Design review of a minibinder for a peptidase S24/S26A/S26B/S26C domain

A phenylalanine stands out in the target site, set in a loop between a pair of asparagines on one side and a serine and an arginine on the other. The target is a peptidase S24/S26A/S26B/S26C domain-containing protein, possibly a single domain of it, and the site combines this loop with other loops and with strands.

Target sequence: MTNSNESGNFQQIDPYDFIMVPMLKRLQLGINNFSRSNIAEYIKIWHPSKLLKSDVTFAYQCTNDNLSPTVQDGDIMLIHPQNHAAIGNIVLFRTPIEIAFGKVIKTKVSVGIKNKVLEWQPGKNQDLGIIGKVVSVRRTF

Starting binder, a helical design of 82 residues: METKKEQIIKLIKYFIVMAENSSAKDKEEQKKKAKKLLKKLKKAKTKEEEEKVIEKFKELAESHKGLNPFTKQELEVILKNQ

In silico complex, binder last:
Amino acid sequence: MTNSNESGNFQQIDPYDFIMVPMLKRLQLGINNFSRSNIAEYIKIWHPSKLLKSDVTFAYQCTNDNLSPTVQDGDIMLIHPQNHAAIGNIVLFRTPIEIAFGKVIKTKVSVGIKNKVLEWQPGKNQDLGIIGKVVSVRRTF
Amino acid sequence: METKKEQIIKLIKYFIVMAENSSAKDKEEQKKKAKKLLKKLKKAKTKEEEEKVIEKFKELAESHKGLNPFTKQELEVILKNQ
């Protein structure tokens, strides 16, 4: 059996190449979502991409089936702060009444966000309200 | 205890990352302005100095409609509760 690096390159893997990402307890309107008191725990992510190495990446554990089967109850979502995403991406977003997760979709009018219990179409001069993109999901069995 | 200053520092960092990942034509200008405000806030010695930086950050977040709608609302929550 051969390694993927058959060239014989035995580069030492950095045993400290990881980040600690805060997992938030709640995501809702009317609170300071990024406060220290809203951190349930820190999770360790080994060999993170450069995108994830920013000190503002955060996580949230999915607590429902609104995004199933793509994201299931219990999955840990890693969220990168950004205000845009492509059709099909899963995003954290806000409306005037809530903060939620959903998939970016093409609508009759332009672009919206939906999950199994919510379809959000911003008004004429409103943006999508994207807070961040779910860039990976961790599932433990 | 996390202070108001610490909370706003985190929020400015989020703004910088959001601007960095923006498609806006002026994203580099936004980043520069936000980074300067971050440095000033970290060095602020009085509440008056902090409030001046915070007000300029609020103006920055408002000046780019649709780019950082979350930032203004989070800042207002921080200021209202402290």

All structures here, and all gains, losses and neutral results, are estimated by computation and not measured. Each mutant is compared with the parent, meaning the best design up to that point. The first parent is the starting binder, which has no reliable modelled position on the target.

1. Q73E, in the binder's helix 4, is predicted to bind worse. The edit replaces a neutral amide with a negatively charged carboxylate of similar size. Neither parent nor mutant can be placed on the target with confidence, so there are no contacts to explain the decline. The parent keeps Q73.

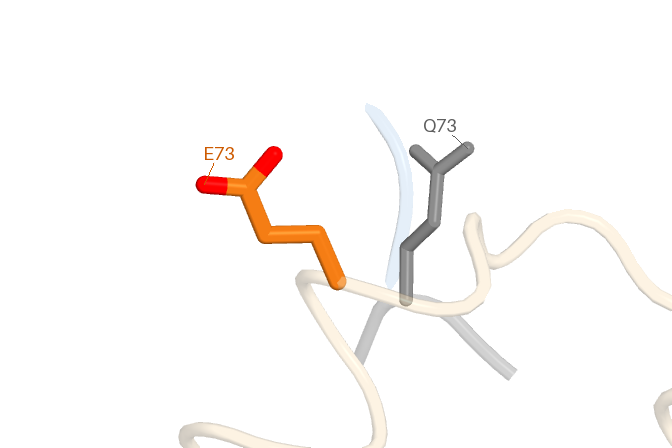
Q73E, with the old binder laid onto the new pose and no target residue near enough to draw; in close-ups the old side chain is gray, the new one orange and target residues blue. Only one of the repeated predictions is pictured each time, with dashes for its possible hydrogen bonds; the text goes by what most predictions agree on, which may be fewer bonds.

2. For G66A, in a binder loop, the predicted effect is neutral. Alanine adds a methyl group and restricts the backbone more than glycine does, but the binder still has no dependable pose. The edit is not kept.

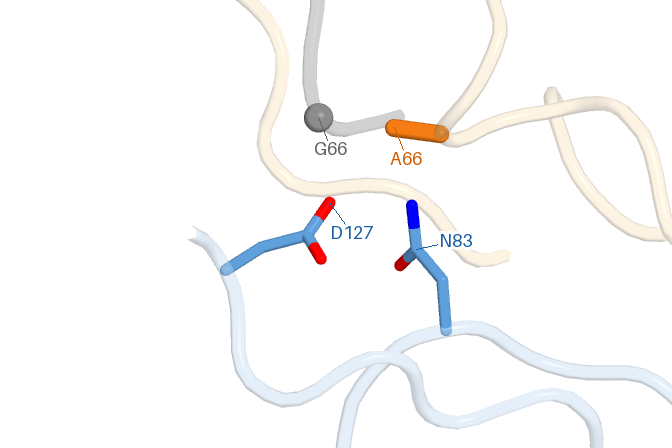
G66A, with target residues N83 and D127.

3. P69N, further along that loop, has a positive predicted effect. The binder now takes up a defined position, in which N69 just grazes the target's R94. So light a contact hardly explains the gain. More plausibly, removing the proline ring frees the backbone just before helix 4 and lets neighbouring residues settle against the target. This mutant becomes the parent.

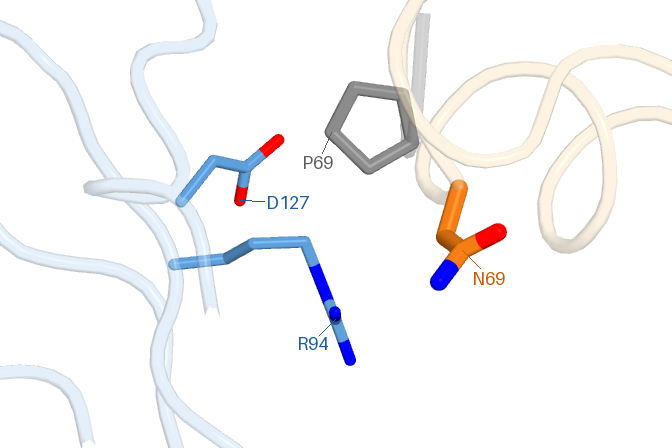
P69N, with target residues R94 and D127.

4. With I78V in helix 4, the binder is predicted to bind worse. Isoleucine rests against the target's N32, and so does valine, so the contacts alone do not account for the loss. Valine is one carbon smaller and may fill the space less snugly. I78 stays.

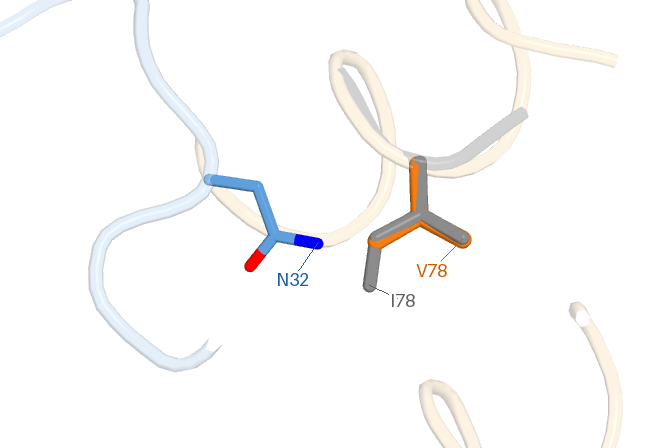
I78V, with target residue N32.

5. The predicted effect of E2K, in the loop at the binder's N-terminus, is strongly negative. In the parent, E2 lies against the target's R36 and hydrogen bonds to its backbone, whereas the mutant has no reliable pose. A carboxylate can accept a hydrogen bond from a backbone NH, which the lysine ammonium cannot, and a positive charge is a poor neighbour for arginine. Either could explain the loss, and E2 is retained.

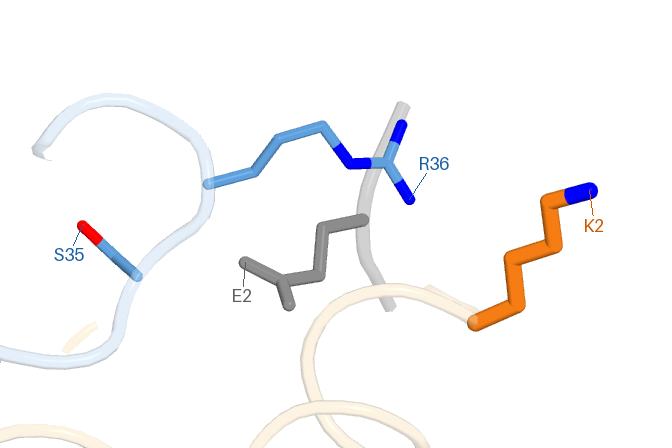
E2K, with the mutant laid onto the parent's pose and target residues S35 and R36 drawn.

6. M1T, at the binder's first residue, is predicted to bind about as well as the parent. Methionine and threonine both only brush the target's R36, which suggests that this position contributes little. Elsewhere, the hydrogen bond from the binder's Q73 to the target's R94 disappears at no evident cost. The parent is unchanged.

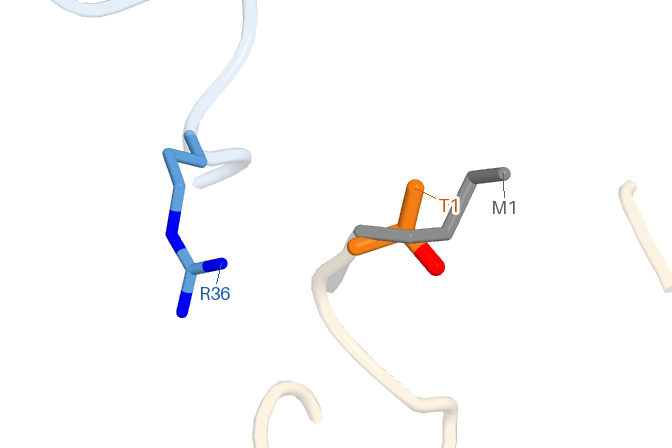
M1T, with target residue R36.

7. V17A in helix 1 and V77N in helix 4 are together predicted to bind worse. V17 sits against the target's K53, V56 and P81, and the shorter alanine loses K53. V77 covers the target's G30, I31 and N32, while asparagine gives up N32 and adds a hydrogen bond to the I31 backbone. The binder's N21 also gains a hydrogen bond to the target's H80. The new polar contacts apparently fail to make up for the lost packing, though neither edit can be blamed separately. Both valines remain.

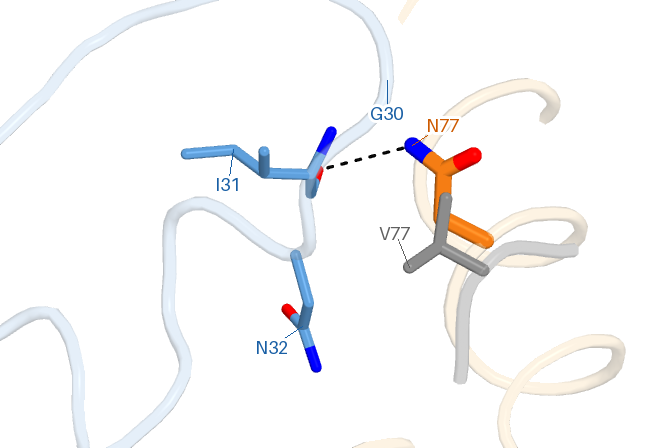
V77N, with target residues G30, I31 and N32.

8. Q73E, now made in the parent that carries N69, is predicted to bind far worse. Q73 hydrogen bonds to the target's R94, and the mutant loses its defined position altogether. Glutamate might seem a natural partner for arginine, yet it fares badly in both backgrounds. Loss of the hydrogen bond is an incomplete explanation, since M1T loses it without a penalty. The added charge may itself be unwelcome here, and the glutamine is kept.

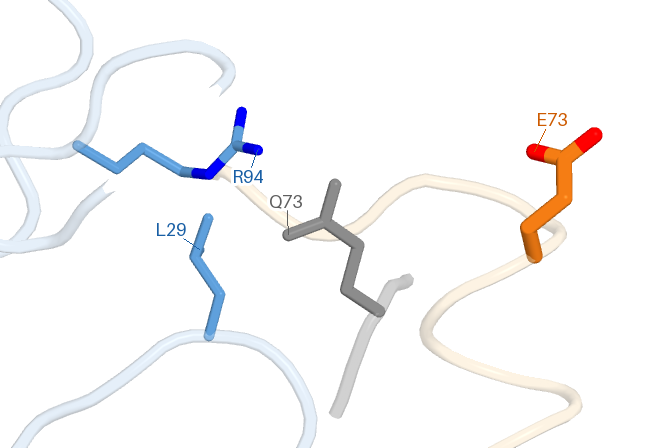
Q73E, with the mutant laid onto the parent's pose and target residues L29 and R94 drawn.

9. E74W, the next position in helix 4, has a large negative predicted effect. E74 lies along the target's N32 and N33 and hydrogen bonds to both the side chain and the backbone of N33. With tryptophan, the binder cannot be confidently placed. This polar stretch of the target loop probably suits a compact hydrogen bond acceptor better than a bulky ring system. E74 stays.

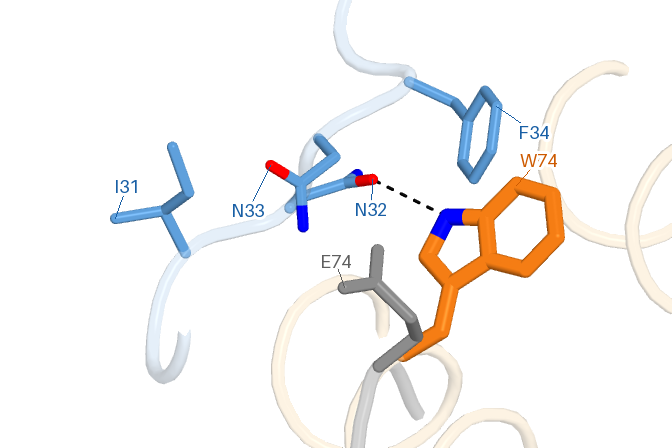
E74W, with target residues I31, N32, N33 and F34.

10. For F70W, early in helix 4, the predicted effect is negative. F70 nestles against the target's F34, R94 and I131. Tryptophan holds on to F34 and I131, leaves R94 and reaches N33 and I99, while the binder's E74 picks up contact with F34. The wider reach brings no benefit, perhaps because the larger ring fits this mostly hydrophobic patch less well. The parent keeps F70.

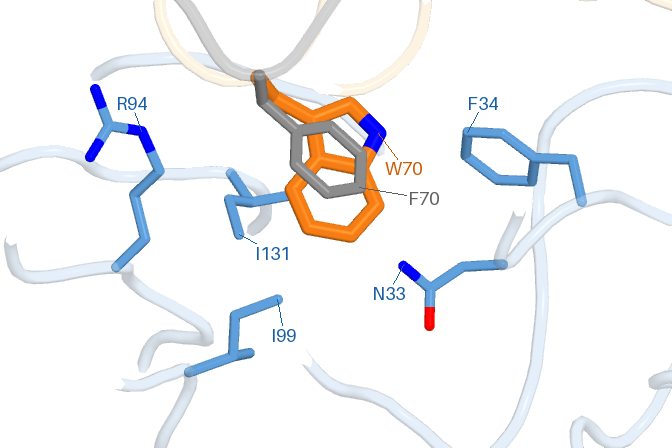
F70W, with target residues N33, F34, R94, I99 and I131.

11. E2L is predicted to bind far worse. The glutamate's packing on the target's R36 and its hydrogen bond to that backbone give way to a model with no trustworthy pose. Leucine is uncharged, so repulsion from arginine cannot be the common cause of this result and that of E2K. Both replacements lack a side-chain acceptor, which points to the backbone hydrogen bond or the negative charge as the feature that matters. The edit is dropped.

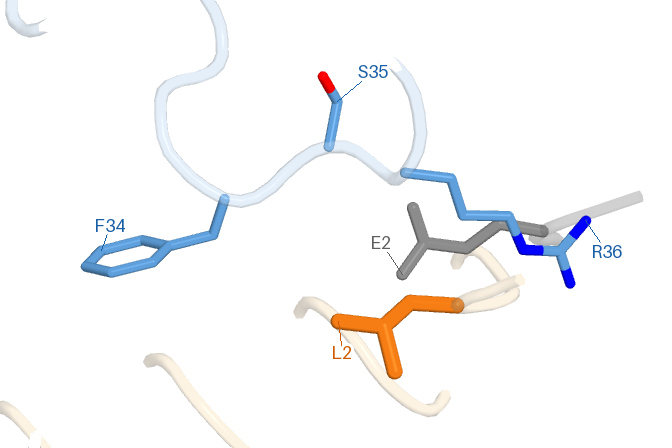
E2L, with target residues F34, S35 and R36.

12. S22H, in the loop after helix 1, leaves predicted binding essentially unchanged. Serine makes only glancing contact with the target's N83, and histidine makes no consistent contact at all. The binder's N21 also stops resting on the target's Q82. These contacts seem to be peripheral, and the parent stands.

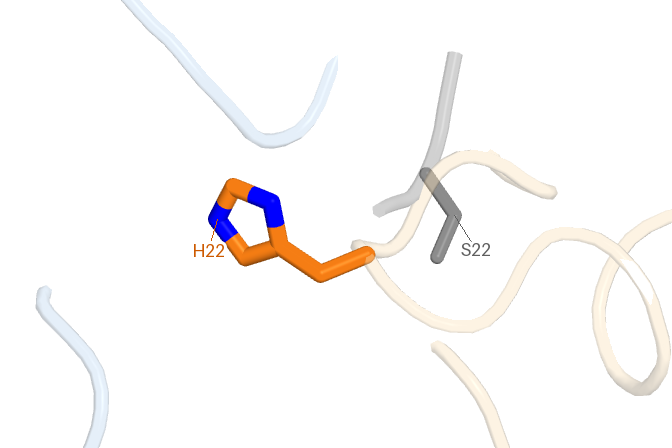
S22H, with the old binder laid onto the new pose and no target residue near enough to draw.

13. When E2L is combined with F70M, the predicted effect is strongly negative. The parent has E2 on the target's R36 and F70 on F34, R94 and I131, but the mutant has no reliable placement. Methionine swaps a rigid ring for a flexible hydrophobic chain. Because E2L alone already produces a loss of this kind, the result says little about F70M. Neither edit is kept.

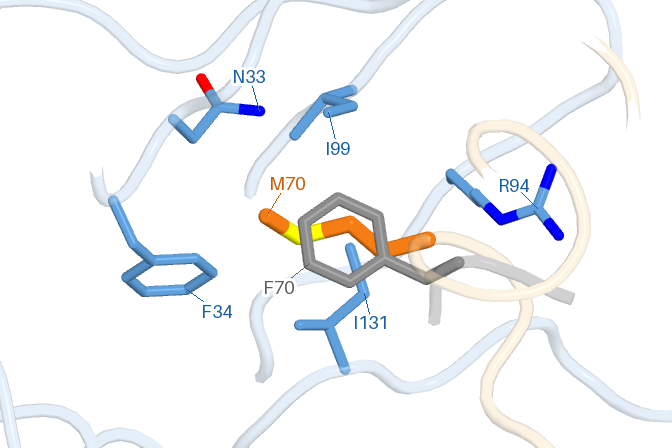
F70M, with target residues N33, F34, R94, I99 and I131.

14. M18W, in helix 1, is predicted to bind better. M18 lies over the target's P81, Q82 and N83. Tryptophan keeps P81 and Q82, lets go of N83 and hydrogen bonds to the backbone of I131. The binder's Y14 gives up its own bond to that backbone, bonds instead to the backbone of the target's V56, and gains packing on V56 and F58. An indole offers both a broad face for packing and an NH donor, and the gain plausibly comes from these together with the shift of Y14. This mutant is the new parent.

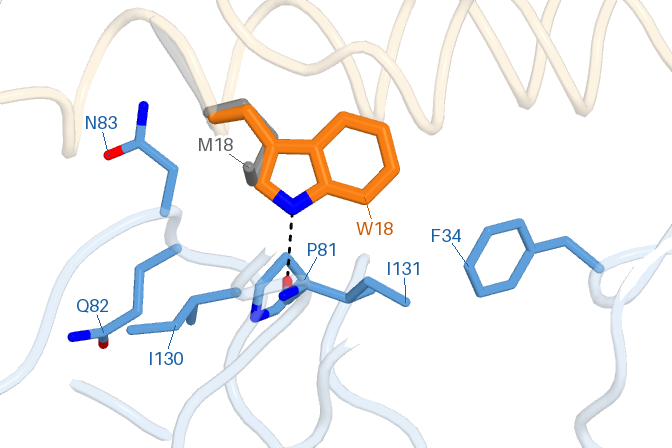
M18W, with target residues F34, P81, Q82, N83, I130 and I131.

15. Y14K, one helical turn earlier, carries a large negative predicted effect. Y14 sits among the target's F34, V56, F58 and P81 and hydrogen bonds to the V56 backbone. The lysine mutant has no dependable pose. Those target side chains are all nonpolar, so replacing a ring with a flexible charged chain probably sacrifices packing and puts a charge where it is poorly solvated. The edit is discarded.

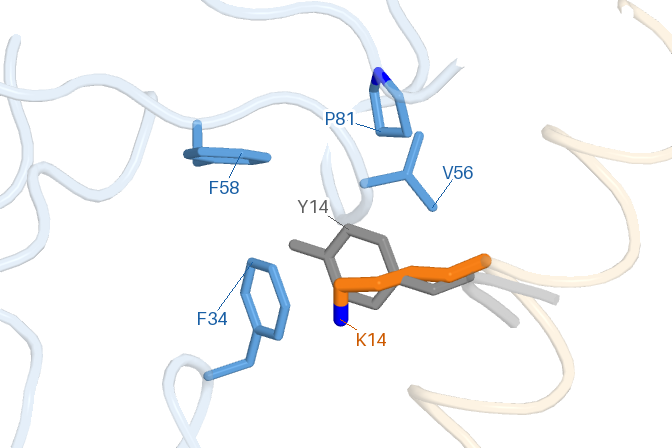
Y14K, with target residues F34, V56, F58 and P81.

16. The Y14I mutant is predicted to bind far worse. Isoleucine still meets the target's F34 and V56, but it loses F58, P81 and the hydrogen bond to the V56 backbone. Hydrophobic character alone appears insufficient: a short, branched side chain may be unable to span from F34 to P81 as a flat ring does. The parent is unchanged.

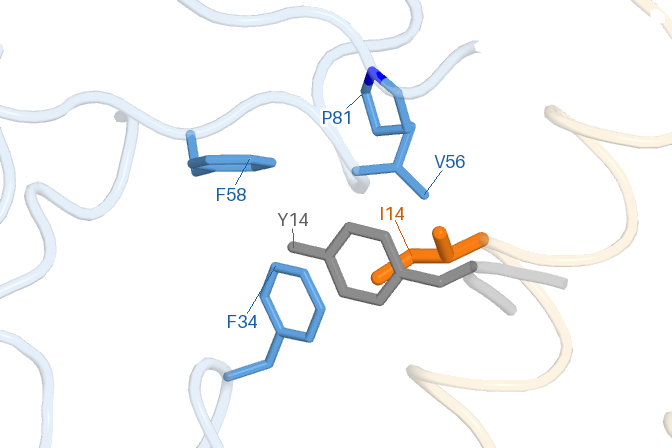
Y14I, with target residues F34, V56, F58 and P81.

17. Y14F, together with A61L in helix 3, has a strongly positive predicted effect. Phenylalanine keeps the target's F34 and P81 and gains I131, while giving up V56, F58 and the backbone hydrogen bond. The binder's W18 trades its bond to the I131 backbone for bonds to the backbones of the target's Q82 and I130, and its own main chain bonds to that of N83. The binder's N21 loses a backbone hydrogen bond to the target's H84. Removing the hydroxyl may let both rings seat better. Neither alanine nor leucine at position 61 makes steady contact with the target, but leucine could help the binder's own fold, so the credit cannot be divided. Both edits pass into the new parent.

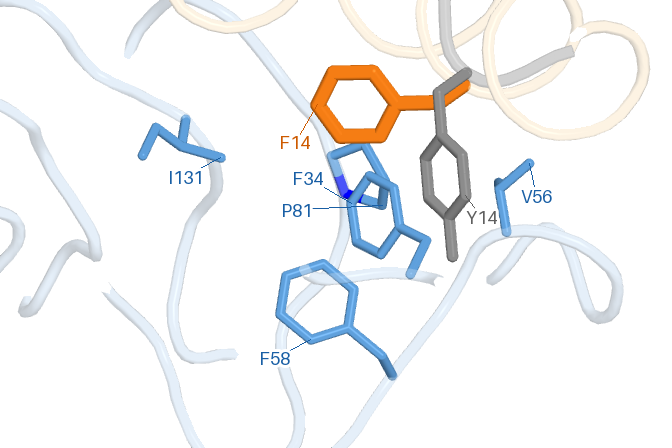
Y14F, with target residues F34, V56, F58, P81 and I131.

18. With N68L in the loop before helix 4 and E74L in that helix, the binder is predicted to bind far worse. N68 rests on the target's R94 and G129, with hydrogen bonds from its main chain to D127 and from its side chain to the I130 backbone. E74 packs against the target's N33 and bonds to its side chain and backbone. The mutant cannot be placed with confidence. Leucine side chains form no hydrogen bonds, a likely cause that agrees with E74W, although the share of each edit is unknown. Both are rejected.

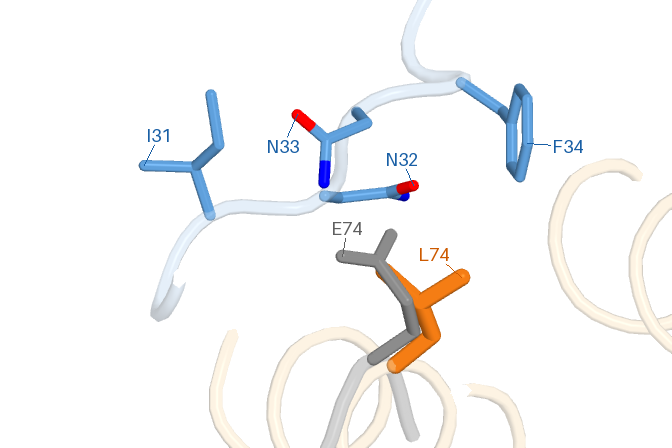
E74L, with target residues I31, N32, N33 and F34.

19. For F14L and W18L together, the predicted effect is strongly negative. In the parent, F14 contacts the target's F34, P81 and I131, and W18 covers P81, Q82, N83 and I131 while hydrogen bonding to Q82, N83 and I130. The mutant has no reliable pose. Leucines offer less surface than the rings and lack the indole NH, which probably undermines this part of the interface, but the edits are not separated here. The parent keeps both aromatics.

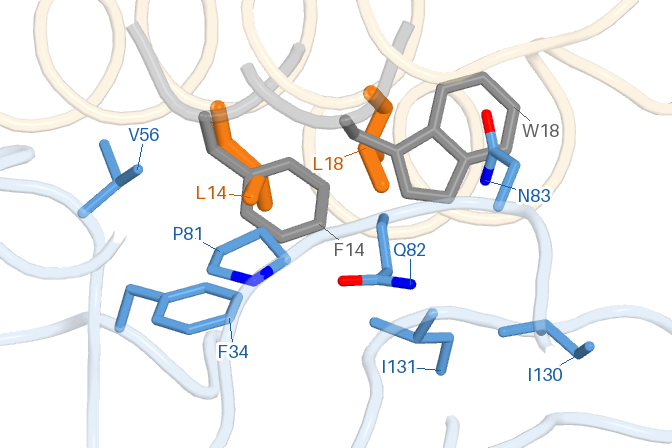
W18L and F14L, with target residues F34, V56, P81, Q82, N83, I130 and I131.

The best design overall is mutant 17, which carries P69N, M18W, Y14F and A61L. It is predicted to bind far better than the starting binder, and its interface is modelled with confidence.

Final sequence: METKKEQIIKLIKFFIVWAENSSAKDKEEQKKKAKKLLKKLKKAKTKEEEEKVIEKFKELLESHKGLNNFTKQELEVILKNQ

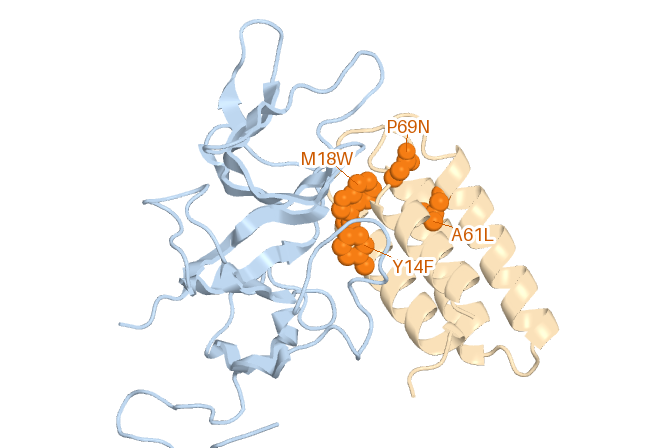
The whole final complex, with the target pale blue, the binder pale orange and side chains that differ from the start as orange spheres.

For this target, the predictions favor an aromatic core around the target's F34, P81 and I131. The binder supplies it with phenylalanine at 14, tryptophan at 18 and phenylalanine at 70, which in the final model also reaches the target's I99. Position 14 appears to need a ring, and position 18 benefits from a large ring that can donate a hydrogen bond. Modest hydrophobic side chains border the core: the binder's L11 on the target's F34, V17 on K53 and V56, V77 on G30 to N32, and I78 on N32.

Around that core, the predictions favor polar side chains, many of which meet the target's backbone. These are the binder's E2 at the target's R36, E74 at N33, neutral Q73 at R94 and, with less direct evidence, N68 at I130. The final model also pairs the binder's Q7 with the target's N32, K10 with the F34 backbone and K13 with D55 in a salt bridge, and rests L67 on D127, though no edit tests these. Asparagine is preferred to proline at binder position 69, while the edits at 1 and 22 make little difference. The predictions argue against lysine or isoleucine at 14, lysine or leucine at 2, glutamate at 73, tryptophan at 70 or 74, and valine at 78.